Q: An aspartate paired with two antibody arginines marks this site on Ribonuclease VapC. How should I read variants of the antibody Fv facing it?

Target: MSVVVLDTDVASALLRRRVSGVLSEALAESIPAITFVTVGELTKWTLVRRWGPRRLDNLKIFMASMLVLPYDQRVAAQWGELQAYAQLRGRPRPVNDSWIAACCLVRDLPLATFNTRDYLDFAEHEGLDLLATT

Starting Fv: VH: EVQLVQSGAEVKKPGSSVKVSCKASGGSFSKFRFSWVRQAPGQGLEWMGVIRPKKGKIDYAQKFQGRVTITADESTSTAYMELSSLRSEDTAVYYCARFGGIYSPSNLGYWGQGTLVTVSS VL: NFMLTQPHSVSESPGKTVTISCTRSSGNIGVLYVQWYQQRPGSAPTTVIYRNNERPSGVPDRFSGSIDSSSNSASLTISGLKTEDEADYYCQSSDLSHRGAVFGGGTKLTVL

Predicted structure:
Amino acid sequence: MSVVVLDTDVASALLRRRVSGVLSEALAESIPAITFVTVGELTKWTLVRRWGPRRLDNLKIFMASMLVLPYDQRVAAQWGELQAYAQLRGRPRPVNDSWIAACCLVRDLPLATFNTRDYLDFAEHEGLDLLATT
Amino acid sequence: EVQLVQSGAEVKKPGSSVKVSCKASGGSFSKFRFSWVRQAPGQGLEWMGVIRPKKGKIDYAQKFQGRVTITADESTSTAYMELSSLRSEDTAVYYCARFGGIYSPSNLGYWGQGTLVTVSS
Amino acid sequence: NFMLTQPHSVSESPGKTVTISCTRSSGNIGVLYVQWYQQRPGSAPTTVIYRNNERPSGVPDRFSGSIDSSSNSASLTISGLKTEDEADYYCQSSDLSHRGAVFGGGTKLTVL
């Protein structure tokens, strides 16, 4: 089975059991991974929404079932390159999307996202691989 | 504009090796995956393997495992494919192709002109 | 791990519509993007459809692509057929396990 990295929206949908159709079948046949960024974004969401103990326990179980890609100096350098080249192209990209893309690029892993448009600049110019989401 | 220019046609004896080059111009070399694809006369396209030069990551089709070596030289923007222990059935046109660009993520959008390798005794 | 099966040949008259199928043997065809390539004799393949149904710049809008999950297949449709469309056509999907490409067997299109 191959590893597929989830962006935060896909990971959130999977946590809430709202992934269906083709993407659900693809994820069932692969090893899902999330990045350290998604961990942080999900943590922020639980605090902003003031989740109770049951939901927090469900999140812990979900996180324990996931391969979590850490940051390191290679990911940070990759992030800097992505940010700089996007800015020089006149198309600056969001910080967190760039961290997610950097994690994927360092490990040469595909990214699953509902919003391929958000990552097309990295795919077009930086070699990011995107998974189909029909 | 991305261009891929391959080395010229070769005639080889069975049991020997061939090394085909693919020089890229007009775009980033190191960031994109380069594949080798062959086509025997009258046959379809057959994927052989892929390299991402920046990471040196290489994956081979199982059929060619142990006989194919794919390399890249970032300083010359050139990818190479070497096929050893040649047989007559290895007679084919060998293409290099690049993934990515405006046709990303999974499209082989740029192809070399092909290199005919003929294996005959 | 999977194969893409295409008809060996199809034919149709100028001005008509032809559809070339590409059936995946195992796993869901919609998981990864399907591409279509046109290859004329003596030339390298060129992309006519990428990301299931998108056309590169310069490809006429009479070329279209689709996915049918129920038959586990992709289709290339060429309407308003012209004699210059006579070529071999290949579908292609990615293989995440090898980070490479899986090609269909190819279809010879004849325009009569």

A: Structures and binding changes alike are computed predictions, not measurements. H: and L: mark the heavy and light chains, each numbered sequentially; unprefixed residues are the target's.

Q: H:Phe32 rests against Glu124, His125 and Gly127, while H:Ser104 has no steady contact. Would H:phenylalanine 32 to lysine with H:serine 104 to valine beat the start?

A: Probably not; it falls far short. No reliable pose emerges, so neither substitution can be singled out.

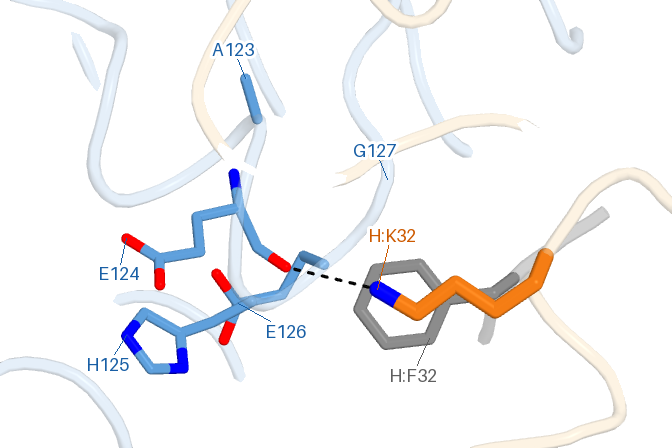
H:phenylalanine 32 to lysine near Glu124 and His125, with the old side chain gray, the new orange and target residues blue. Only one of the repeated predictions is pictured each time, with dashes for its possible hydrogen bonds; the description keeps to bonds found in a majority of the models.

Q: L:Asn28 hydrogen-bonds to Glu25. Is L:asparagine 28 to arginine with H:phenylalanine 32 to glutamine stronger or weaker?

A: Far weaker, in prediction, again without a dependable pose. Both variants remove the phenyl ring, hinting that it helps seat the antibody.

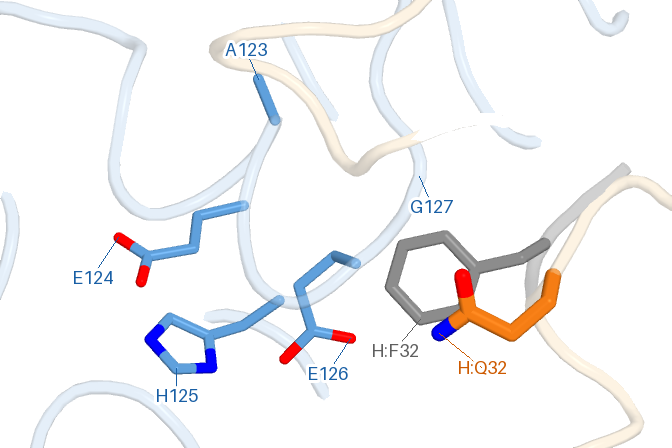
H:phenylalanine 32 to glutamine near Glu124 and His125, overlaid on the earlier pose.

Q: H:Arg33 forms a salt bridge with Asp129. How does H:arginine 33 to phenylalanine rate for affinity?

A: Strongly negative, most likely. Placement becomes uncertain, plausibly because a neutral ring cannot pair with the carboxylate.

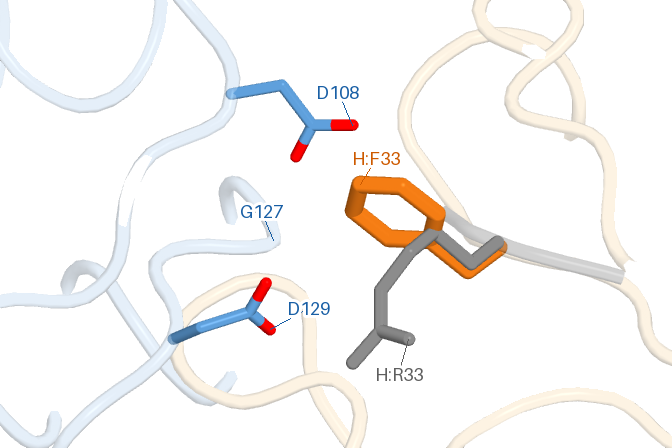
H:arginine 33 to phenylalanine near Asp108 and Asp129, overlaid on the earlier pose.

Q: H:Lys57 touches Asp108, and H:Ile102 touches Glu124. Does H:lysine 57 to histidine with H:isoleucine 102 to aspartate improve affinity?

A: Yes, predicted affinity improves, making this the current lead. H:His57 hydrogen-bonds to Asp108, H:Asp102 only grazes Glu124, and H:Tyr103 gains hydrogen bonds to Arg91 and Glu124. Either substitution could be responsible.

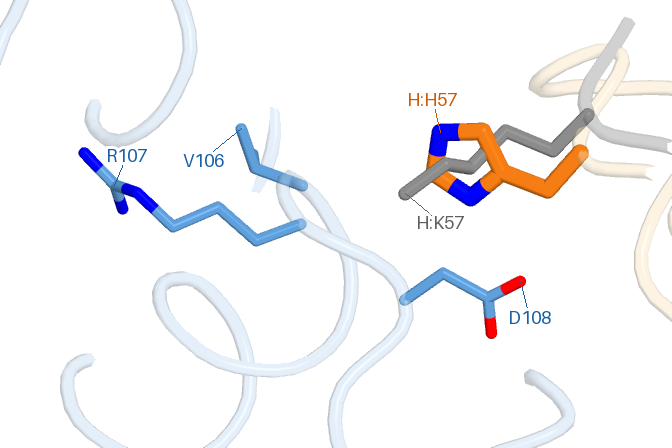
H:lysine 57 to histidine beside Arg107 and Asp108.

Q: L:Leu32 just brushes Leu131 and Ala132. Is L:leucine 32 to arginine harmful or helpful?

A: Very helpful, the model suggests, and it joins the current lead. The arginine lies against Leu131 and bridges to Asp129, which H:Arg52 releases. Its length and charge probably suit this acidic spot.

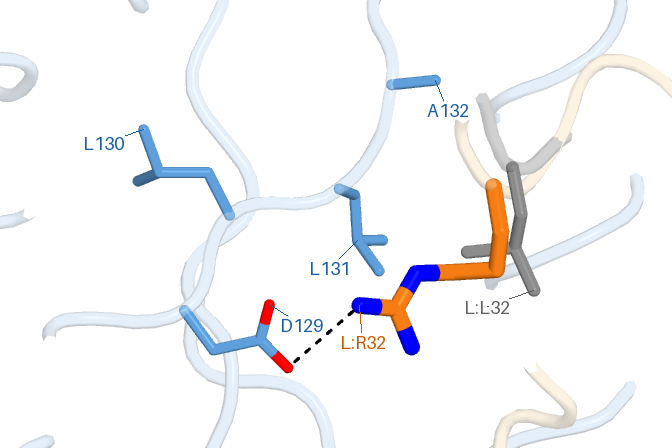
L:leucine 32 to arginine beside Asp129 and Leu131.

Q: H:Lys31 forms a salt bridge with Glu126, and H:Gly101 skims Glu124. Would H:lysine 31 to asparagine with H:glycine 101 to lysine beat the current lead?

A: Probably not; it falls short. H:Asn31 still touches Glu126, and H:Lys101 hardly reaches Glu124. The lost charge pair may explain the drop.

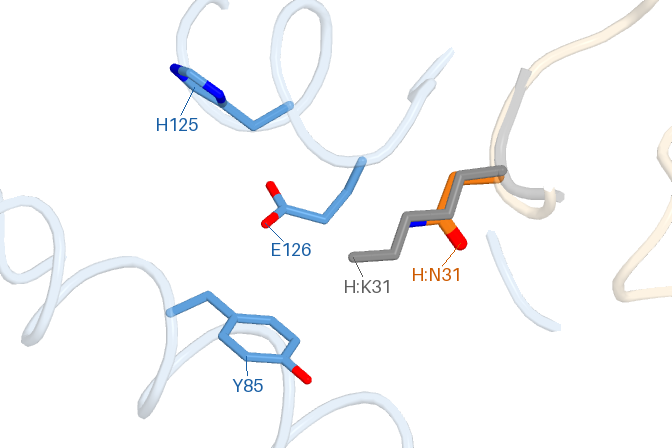
H:lysine 31 to asparagine beside Glu126.

Q: L:Leu96 touches Val4, and its backbone bonds to Ser2. Is L:leucine 96 to serine with H:lysine 31 to proline stronger or weaker?

A: Much weaker, as modelled. The Ser2 bond survives, but the Val4 contact goes, as do the bridge to Glu126 and that between L:Arg32 and Asp129. These losses may add up.

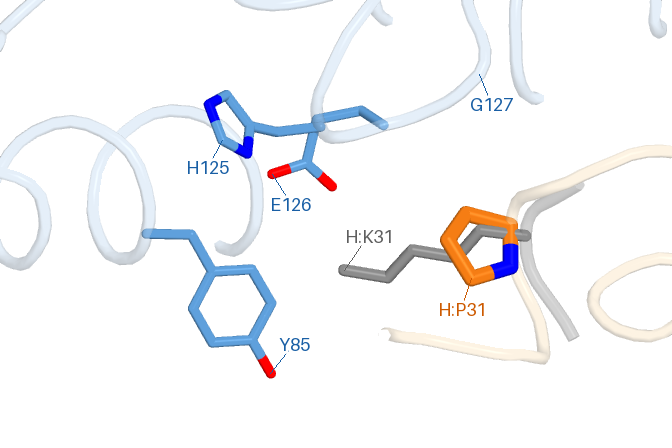
H:lysine 31 to proline near His125 and Glu126.

Q: H:His57 touches Arg107 and bonds to Asp108. Rate H:histidine 57 to asparagine with H:lysine 31 to serine.

A: Negative, most likely. H:Asn57 keeps the hydrogen bond without the ring's packing, and H:Ser31 meets Glu126 without a charge. Either loss could matter.

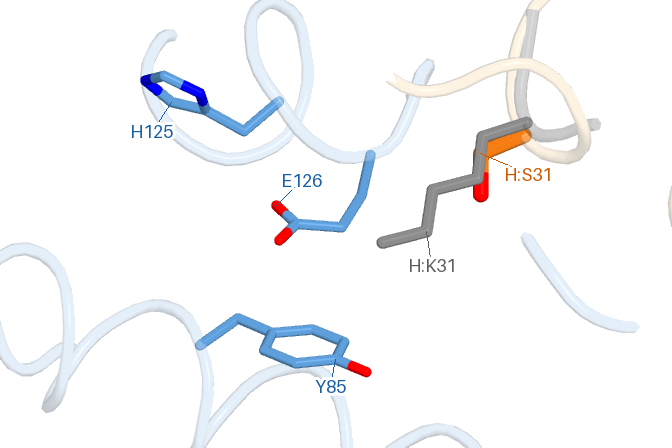
H:lysine 31 to serine near Tyr85 and Glu126.

Q: H:Tyr103 lies against Leu120 and Glu124, and L:Asn28 against Val22 and Glu25. Does H:tyrosine 103 to glycine with L:asparagine 28 to glutamine improve affinity?

A: No, computed affinity drops. Glutamine preserves its predecessor's contacts, whereas glycine nearly loses touch and may loosen the loop.

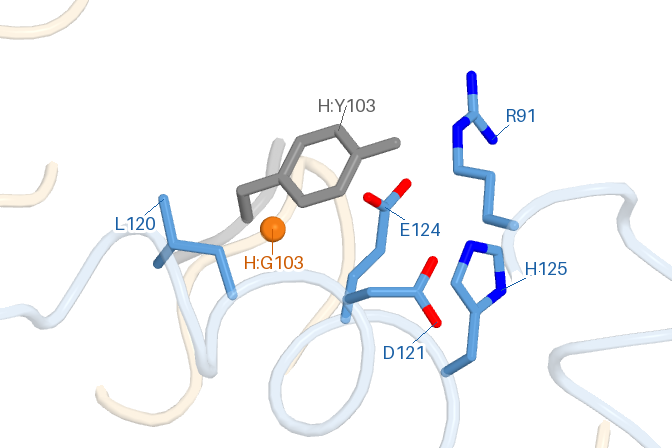
H:tyrosine 103 to glycine near Leu120 and Glu124.

Q: H:Pro105 touches Ala123. Is H:proline 105 to serine with H:lysine 31 to proline harmful or helpful?

A: Very harmful, by prediction. Serine hydrogen-bonds to Asp129 and the Leu130 backbone, but the Glu126 bridge disappears. Removing one proline and adding another may also disturb both loops.

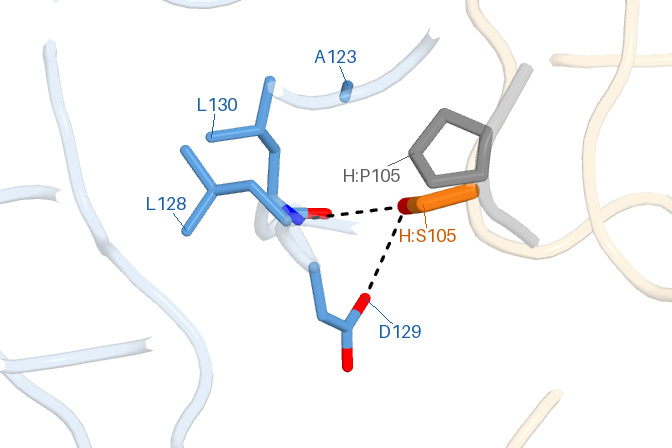
H:proline 105 to serine near Asp129 and Leu130.

Q: L:Tyr33 touches only Ala132. Would L:tyrosine 33 to tryptophan with H:tyrosine 103 to alanine beat the current lead?

A: Most likely, yes, and both carry forward. Tryptophan spans Thr116, Leu130 and Ala132, alanine still meets Leu120 and Glu124, and H:Arg33 gains a bridge to Asp108. The broader ring plausibly helps, though its effect is not isolated.

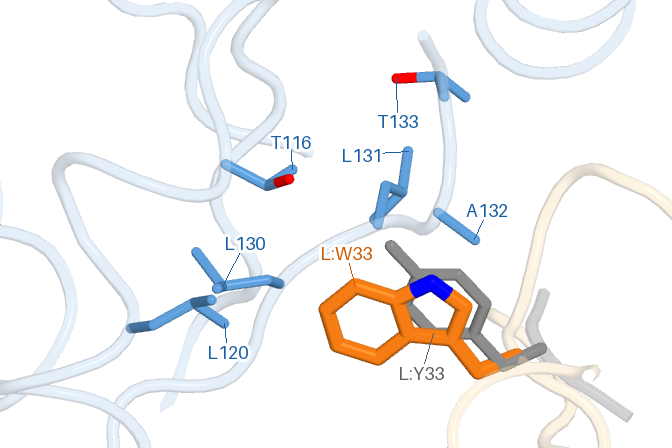
L:tyrosine 33 to tryptophan among Thr116, Leu130 and Ala132.

Q: H:Phe32 now covers Glu124 through Gly127, and L:Leu96 touches Val4 and Leu131. Is H:phenylalanine 32 to arginine with L:leucine 96 to histidine stronger or weaker?

A: Far weaker, the prediction says. Arginine bonds to the Ala123 and Glu124 backbones but covers less surface, and histidine loses both nonpolar contacts. Polar bonds seem a poor replacement for that packing.

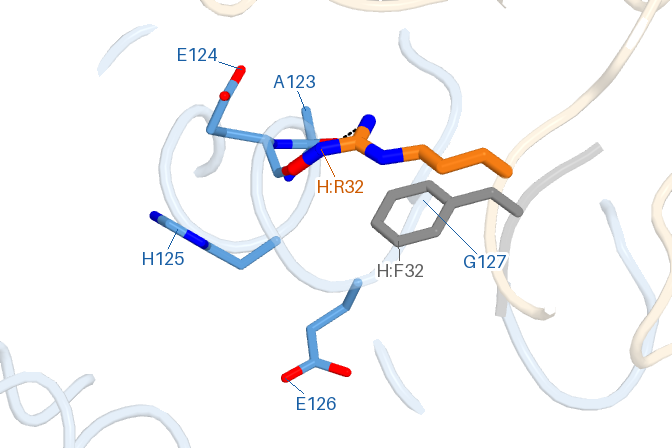
H:phenylalanine 32 to arginine along Ala123 through Gly127.

Q: L:Val31 touches Val22 and Ala26 and shares a backbone hydrogen bond with Ala132. Rate L:valine 31 to isoleucine with L:tryptophan 33 to valine.

A: Strongly negative, most likely. Isoleucine keeps the packing but loses the bond, and L:Val33 scarcely reaches Ala132, probably being too small to replace the ring.

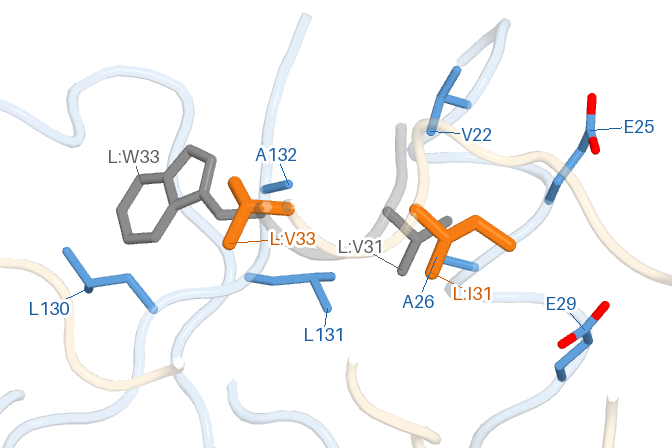
L:valine 31 to isoleucine and L:tryptophan 33 to valine near Val22, Ala26 and Ala132.

Q: H:Lys55 touches Val106. Does H:lysine 55 to tyrosine with L:leucine 96 to glycine improve affinity?

A: No, expected affinity is about steady, so the current lead stays. Tyrosine adds contacts with Arg74 and Leu105 and a hydrogen bond to Gln78, while glycine gives up Val4 and Leu131, and L:Arg32 loses its bridge. Gains and losses may cancel.

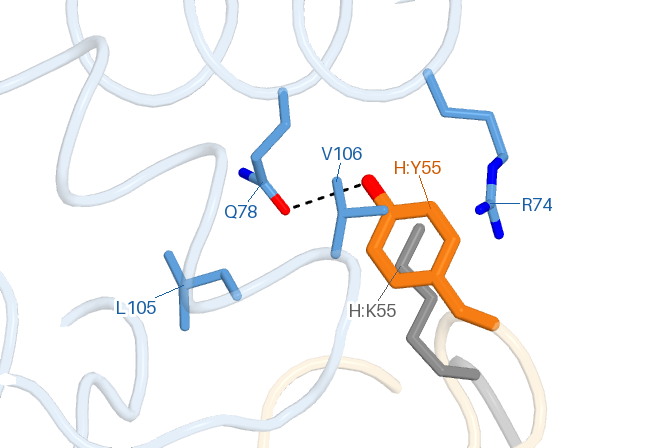
H:lysine 55 to tyrosine among Arg74, Gln78, Leu105 and Val106.

Q: L:Arg32 pairs with Asp129, and H:Lys31 with Glu126. Is L:arginine 32 to tryptophan with H:lysine 31 to asparagine harmful or helpful?

A: Very harmful, as computed. Tryptophan touches Pro110 and Leu131, which apparently cannot make up for losing both charge pairs.

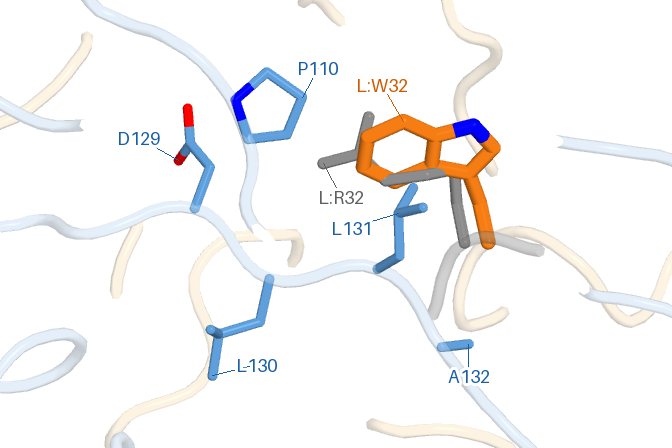
L:arginine 32 to tryptophan near Pro110, Asp129 and Leu131.

Q: H:Pro105 now touches Ala123 and Asp129. Would H:proline 105 to tyrosine with L:arginine 32 to phenylalanine beat the current lead?

A: Probably not; it falls far short. Tyrosine meets Pro110 instead, and phenylalanine keeps only Leu131. Both leave Asp129, a likely cost even though H:Arg52 bridges to it again.

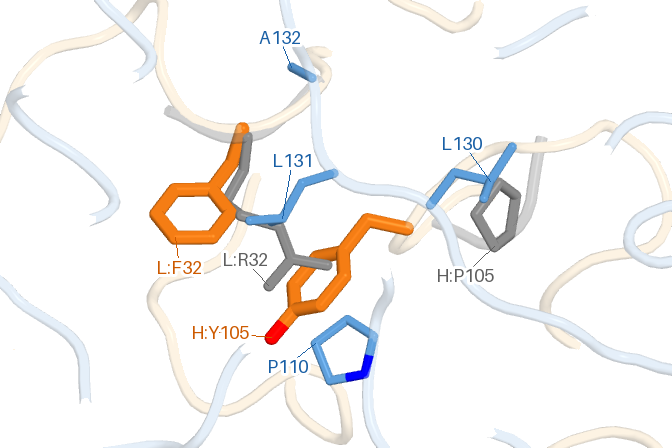
H:proline 105 to tyrosine and L:arginine 32 to phenylalanine near Pro110 and Leu131, with the old binder overlaid on the new pose.

Q: H:Ala103 touches Leu120 and Glu124. Is H:alanine 103 to tyrosine with L:leucine 96 to serine stronger or weaker?

A: Weaker, in prediction. Tyrosine hydrogen-bonds to Arg91 and, through its backbone, Glu124, but serine loses Val4 and Leu131, which may outweigh that.

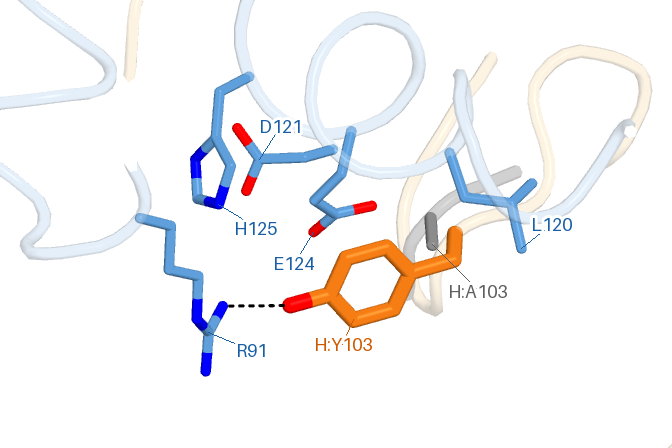
H:alanine 103 to tyrosine near Arg91, Leu120 and Glu124.

Q: Which design is best overall?

A: The one carrying H:His57, H:Asp102, H:Ala103, L:Arg32 and L:Trp33. It has a confidently modelled interface and is predicted to bind far better than the start.

Its sequence: VH: EVQLVQSGAEVKKPGSSVKVSCKASGGSFSKFRFSWVRQAPGQGLEWMGVIRPKKGHIDYAQKFQGRVTITADESTSTAYMELSSLRSEDTAVYYCARFGGDASPSNLGYWGQGTLVTVSS VL: NFMLTQPHSVSESPGKTVTISCTRSSGNIGVRWVQWYQQRPGSAPTTVIYRNNERPSGVPDRFSGSIDSSSNSASLTISGLKTEDEADYYCQSSDLSHRGAVFGGGTKLTVL

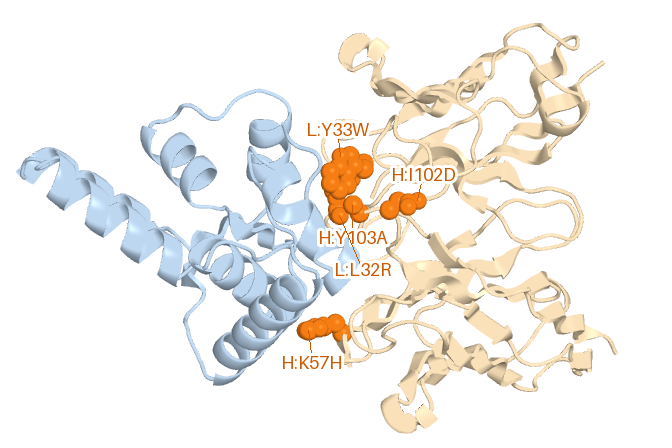
The final complex, with the target pale blue, the binder pale orange and side chains differing from the start as orange spheres.

Q: What does this target want from a binder?

A: The predictions favor positive side chains facing its acids: L:Arg32 and H:Arg33 at Asp129, both supported by single substitutions, and H:Lys31 at Glu126. H:Arg52 and L:Arg99 at Asp108 and H:Lys54 at Glu81 fit the pattern but are never varied.

Less certainly, since the evidence comes from paired substitutions, they favor rings at H:Phe32, H:His57 and L:Trp33, proline at H:105, and nonpolar contact from L:Val31 and L:Leu96, with alanine sufficient at H:103. They argue against neutralizing those charge pairs, shrinking L:Trp33, putting glycine at H:103, or trading the ring of H:Phe32 for a polar side chain.